Designing a minibinder against a Eubacteriales shikimate kinase

Target sequence: MKDNIILIGFMGTGKTTISHELSKLTGYKEIDTDQYVEEKEGLSIPDLFSKHGEEYFRDLETKALTDLQNINHIIISCGGGIVLRDKNVELLKCKGQIVLLTALPETILERVKENQDRPILRNNMNLPFIEELMNKRKDKYLSVADIIIETDNKDITAIAKEILSKVNFTLPSQFTTTNSQENLP

Starting binder: MEKEEIEKLRDKVEMLLIELKKIAGPESWWMYYRAYDKLPKSKNLSPKSLEKFIEYLERVLEEYEAKQ

In silico complex, binder last:
Amino acid sequence: MKDNIILIGFMGTGKTTISHELSKLTGYKEIDTDQYVEEKEGLSIPDLFSKHGEEYFRDLETKALTDLQNINHIIISCGGGIVLRDKNVELLKCKGQIVLLTALPETILERVKENQDRPILRNNMNLPFIEELMNKRKDKYLSVADIIIETDNKDITAIAKEILSKVNFTLPSQFTTTNSQENLP
Amino acid sequence: MEKEEIEKLRDKVEMLLIELKKIAGPESWWMYYRAYDKLPKSKNLSPKSLEKFIEYLERVLEEYEAKQ
Repeated sequence: MKDNIILIGFMGTGKTTISHELSKLTGYKEIDTDQYVEEKEGLSIPDLFSKHGEEYFRDLETKALTDLQNINHIIISCGGGIVLRDKNVELLKCKGQIVLLTALPETILERVKENQDRPILRNNMNLPFIEELMNKRKDKYLSVADIIIETDNKDITAIAKEILSKVNFTLPSQFTTTNSQENLP
Repeated sequence: MEKEEIEKLRDKVEMLLIELKKIAGPESWWMYYRAYDKLPKSKNLSPKSLEKFIEYLERVLEEYEAKQ
């Protein structure tokens, strides 16, 4: 059985930040699928869309998961649409444990608006729209997840420790720590 | 100034995203929004990269309008 930790979830749930914290706590290498695709192609995702279209990008996501299939002890942060392709779900389920990060629609909206300090787009984002987006993905996310973690009003370290308490992750038997700060002078 | 040009081009991208919101449906729209959100926020952002993304979004909008 592979011991990889796979993070999925809607944009604004903190996958990248939580992945960093998990890596600090486990020593596992982190891989972000969006970053992996960008590095392999030498192009940003918007440039990939502009030059080749979205289906080409989806094929690159599948290729990324295929490239990773024999690597162990990694944290994989998945782009939000990866689970929409059945082949990708198959590849993920073979690699490790899938952790769904969730947040309330209000939290997602706040996070999106904080990233948009320009009035045109900011003024056109609303809660019903975010709820509709989340509801369309809800069943797919729930069907693929092994573990579900609510992220609202929790600090990053608490979320990471909650994940580690629920995944099949083995530390040395004489070593029972909730974070690395307990072991520092 | 290049900063003023970038601001105007970003306005145009955002107006296109709003038009797409009306006809593309939420899931497809979120994908285009996500691509826009990944553009460099600062020094790597250029008028040329924004112009290419505008052309892409214009083609996408035309495709959706043709389906009506």

All structures and binding outcomes here are computer predictions, and none was measured.

Trial 1. Compared with the starting design, the binder carrying D11Y, I18T and E27M showed a large loss of predicted affinity. Binder D11 and E27 had formed salt bridges with target R118 and R137, while I18 lay against target N124. The variant could not be placed reliably. Losing two charge pairs may have hurt, but the changes could not be separated.

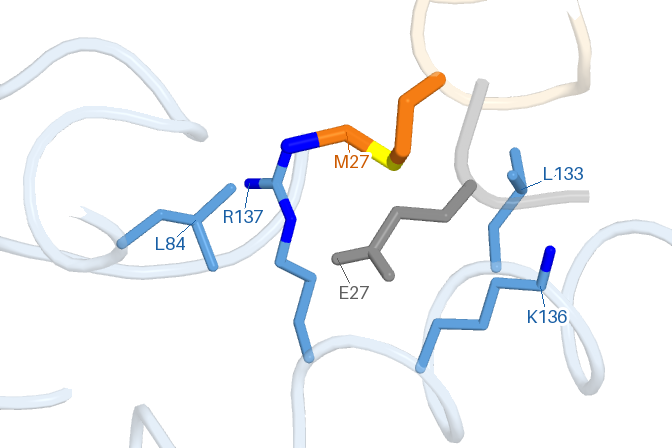
E27M near target K136 and R137, with the old side chain gray, the new one orange and target residues blue. Each close-up shows one of several predicted models, with close polar atoms joined by dashes; some don't hold up in repeat predictions, and the text doesn't count them.

Trial 2. With K21Q, the modelled complex appeared less stable than the starting one. This first-helix lysine had hydrogen-bonded to the backbone of target N124 and rested on F129. The new pose was uncertain, but the shorter, uncharged glutamine may have been a poorer partner for that backbone.

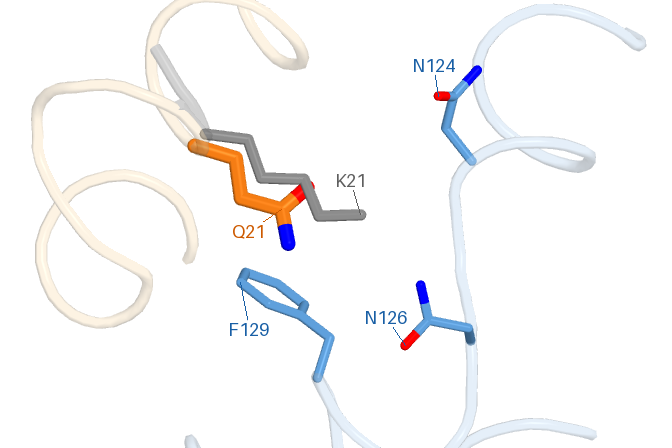
K21Q laid onto the earlier pose, beside target N124 and F129.

Trial 3. L17Y, K21I and W30M weakened predicted binding. Binder L17 had touched target L121, and W30, on the second helix, had nestled among target F10, M11, M125 and L133. No dependable pose emerged. Methionine offers less surface than tryptophan, and isoleucine cannot make lysine's hydrogen bond, so there were several possible causes.

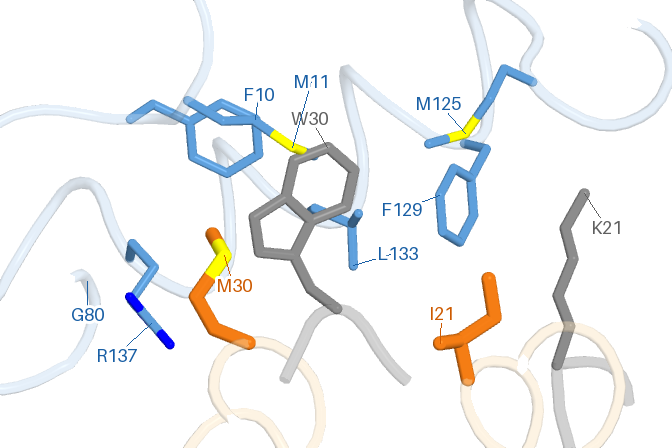
W30M and K21I with target F10, M11, M125, F129 and L133.

Trial 4. Relative to the working design, still the original, E14Y, E27F and R59E lowered predicted affinity. Binder E14 had paired with target R118 and lain against I120 and L121, while R59 only grazed target S50. The binding mode was unresolved, though two acids that faced target arginines had become neutral rings, a plausible cost.

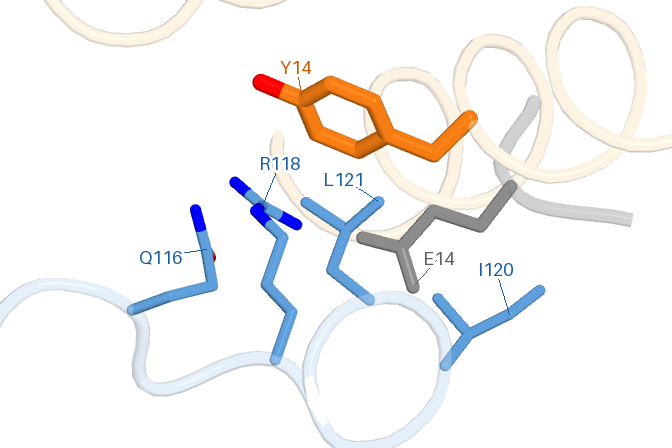
E14Y beside target R118, I120 and L121.

Trial 5. Carrying E7L, E14Q and R34Y, the modelled complex looked much less stable than the working design's. Binder E7 and E14 had both paired with target R118. Binder R34 had paired with target D34, though close to the positive target R58. The changes removed the charges behind three salt bridges, but without a trustworthy pose I could not say which mattered.

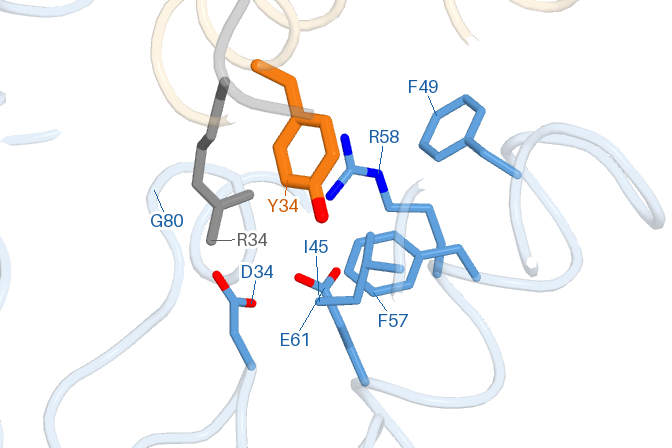
R34Y among target D34, F49 and R58.

Trial 6. I18G, M31E and D37Y sharply weakened predicted binding. Binder I18 had contacted target N124, M31 had leaned on target F49 and E54, and D37 had brushed target M11, N115 and Q116. The variant found no convincing placement. Glycine removes a side chain and tends to destabilize helices, but it was only one suspect of three.

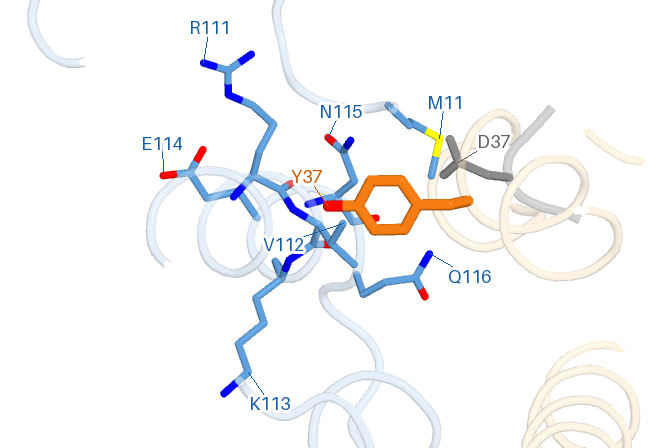
D37Y laid onto the earlier pose, near target M11, N115 and Q116.

Trial 7. The binder carrying W29Q showed lower predicted affinity than the working design. Its tryptophan had covered target M125 and F129. The new geometry was unclear, but a smaller, polar glutamine probably suited those hydrophobic side chains less well.

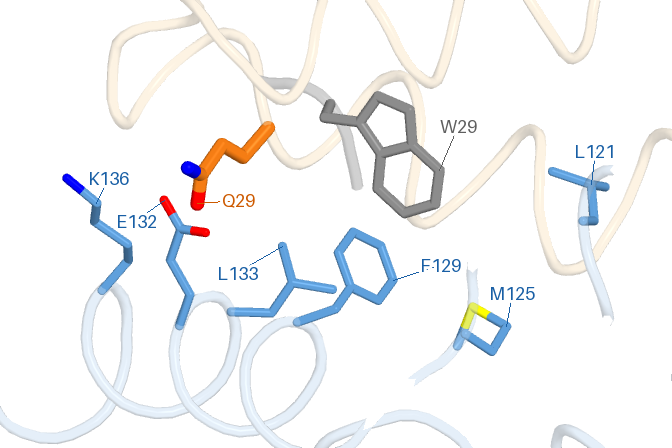
W29Q near target M125 and F129.

Trial 8. With E14D, the modelled complex appeared far more stable, and this became the working design. Aspartate kept the salt bridge to target R118 and the packing against R118, I120 and L121. Elsewhere, binder E7 lost a backbone hydrogen bond with R118, and binder D11 and M15 lost touch with I120. The shorter acid may have fitted better, but these contacts did not explain the gain.

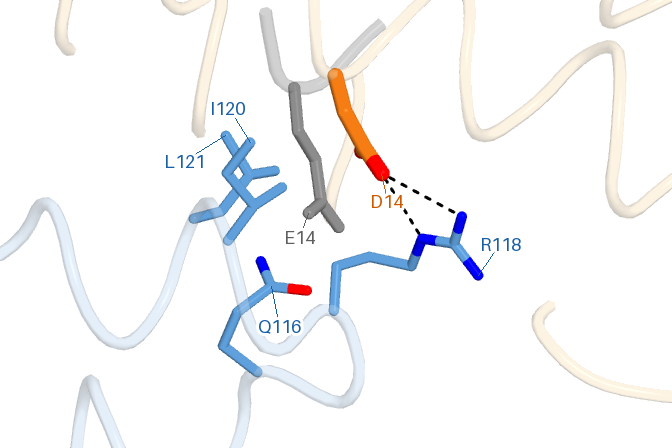
E14D with target R118, I120 and L121.

Trial 9. K21Q, now on the D14 background, weakened predicted binding. Glutamine kept one hydrogen bond to target N124 and the contact with F129, but lost the bond to the N124 backbone. Binder W30 picked up target I130. Together with trial 2, this suggested that lysine's reach to the backbone was useful.

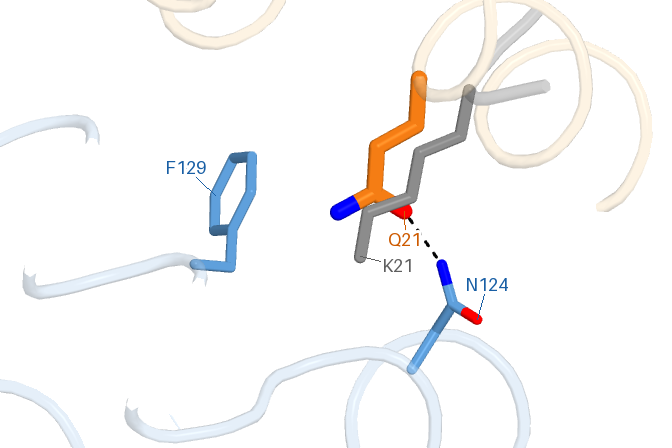
K21Q beside target N124 and F129.

Trial 10. Against the working design, the binder carrying R10V, P26K and K41H showed a steep drop in predicted affinity. Binder R10 had paired with target D117 and lain along R118. Binder P26 had sat against target F129, E132 and K136, and K41 had skimmed target N115. No reliable pose came back. Valine cannot form a salt bridge, and lysine near K136 could be repelled, so either might have contributed.

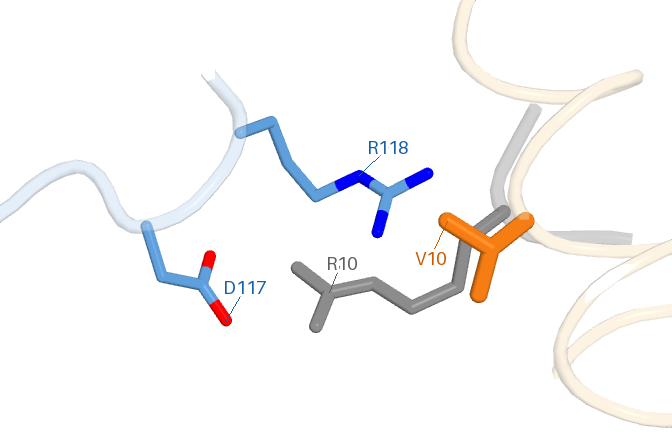
R10V laid onto the earlier pose, near target D117 and R118.

Trial 11. Carrying R10K alone, the modelled complex appeared far less stable and could not be positioned with confidence. Keeping the positive charge was evidently not enough. Arginine's flat guanidinium group can donate several hydrogen bonds and stack on another arginine, which may explain why it suited target D117 and R118 better than lysine or valine.

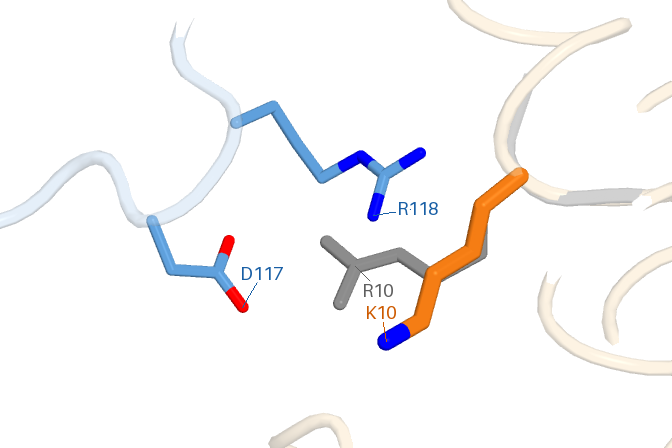
R10K laid onto the earlier pose, near target D117 and R118.

Trial 12. D11N, Y32W and R59K greatly weakened predicted binding. Binder N11 made a hydrogen bond to target R118 in place of a salt bridge, and K59 lost arginine's bond to the backbone of target S50. Binder W32 reached target F49, where tyrosine had only grazed E54. Binder R34 gained a salt bridge with target D34, and A35 touched target P46. These gains apparently did not offset the polar losses.

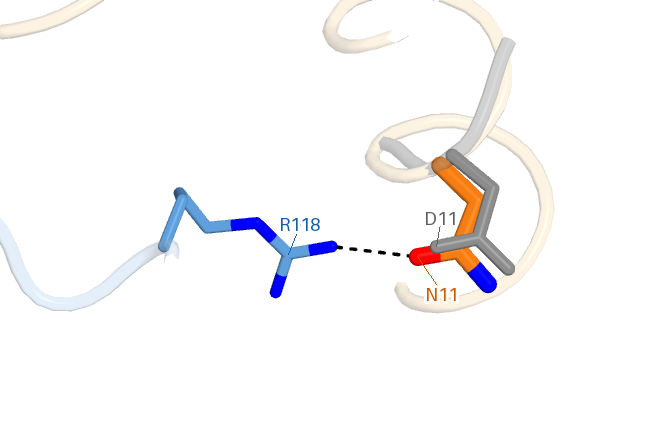
D11N facing target R118.

Trial 13. The binder carrying S28N, S49R and K52L showed a gain in predicted affinity and became the working design, with D14 retained. On the third helix, S49 had hardly reached target D47, whereas R49 formed a salt bridge with it and a hydrogen bond to target S44. Binder L52 gave up a backbone hydrogen bond with target S50, and position 28 had no lasting contact before or after. Binder W30, Y36 and K38 lost contacts with target M125, L121 and D34, respectively. The new arginine was the likeliest contributor, but was never tested alone.

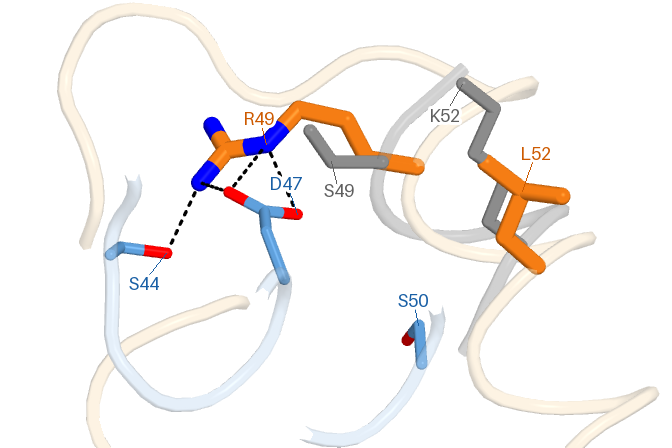
S49R and K52L with target S44, D47 and S50.

Trial 14. With M31E, R34M and L52F, the modelled complex appeared more stable than the working design's, and all three were carried forward. Binder E31 traded methionine's packing on target F49 and E54 for salt bridges with target R58 and R137, despite the nearby negative E54. Binder M34 touched target M11 as arginine had, F52 remained marginal at target S50, and binder F53 lost a backbone hydrogen bond with S50. The new charge pairs plausibly helped. M31E had also been part of trial 6's loss, so its value may depend on the accompanying residues.

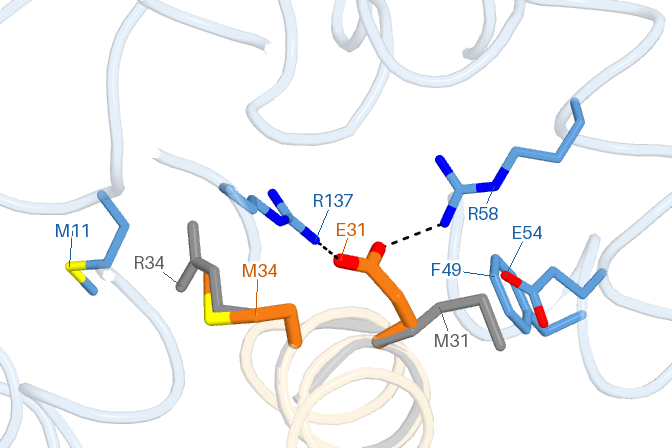
M31E and R34M with target M11, F49, E54, R58 and R137.

Trial 15. W30F weakened predicted binding by a wide margin. Tryptophan had contacted target F10, M11, V112, M125, F129 and L133, while phenylalanine kept only M11 and L133. Binder Y33 and K38 gained contacts with target L121 and P46, respectively, and binder R49 lost its bond to target S44. The smaller ring probably underfilled this hydrophobic pocket, as methionine may have in trial 3.

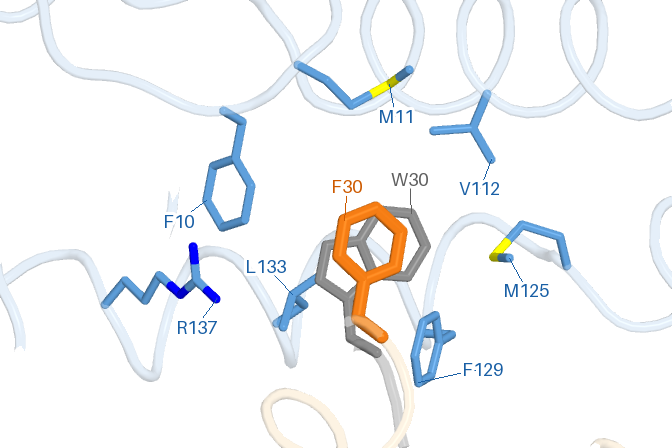
W30F among target F10, M11, V112, M125, F129 and L133.

Trial 16. Compared with the working design, the binder carrying only D11N showed a loss of predicted affinity. The salt bridge to target R118 again became a hydrogen bond, while binder K38 gained contact with target P46. Asparagine is about the size of aspartate, so the missing charge was the likely cause, consistent with trials 1 and 12.

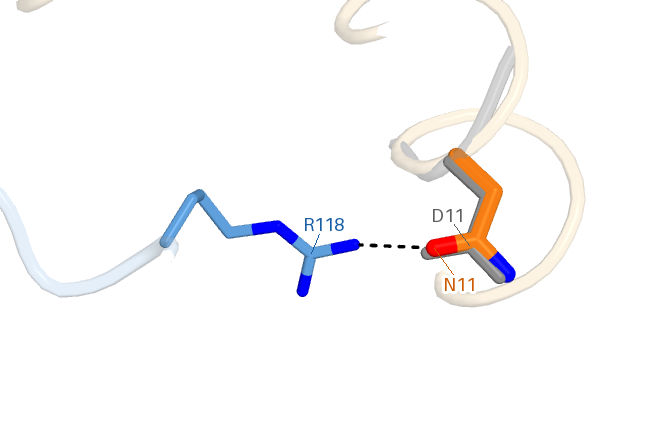
D11N beside target R118.

The best design overall came from trial 14 and carried E14D, S28N, M31E, R34M, S49R and L52F (originally K52). It was predicted to bind far better than the start, with a confidently modelled interface.

Final binder: MEKEEIEKLRDKVDMLLIELKKIAGPENWWEYYMAYDKLPKSKNLSPKRLEFFIEYLERVLEEYEAKQ

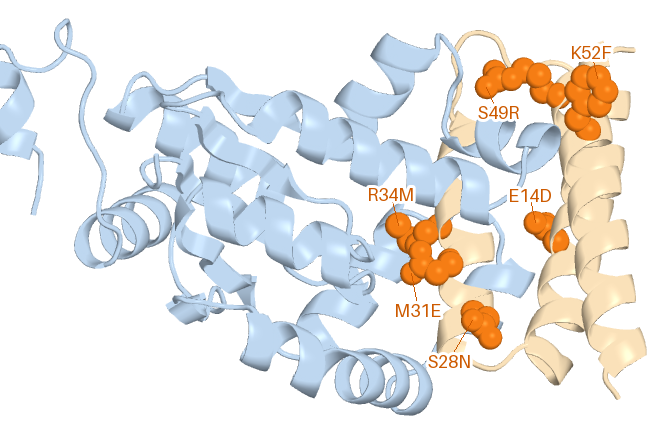
The final complex, with the target pale blue, the binder pale orange and side chains that differ from the start shown as orange spheres.

For this target, the predictions favor acids on the binder's first helix around target R118, particularly D11 and the short D14, with arginine at binder position 10 reaching target D117. They favor binder K21 at the backbone of target N124, and tryptophans at 29 and 30 against the hydrophobic surface that includes target M11, M125 and F129. With support only from combined changes, they also favor binder E27 near target R137, E31 between target R58 and R137, and R49 at target D47 and S44. They argue against neutralizing the acids facing target arginines, shrinking either tryptophan, or assuming that lysine can stand in for R10.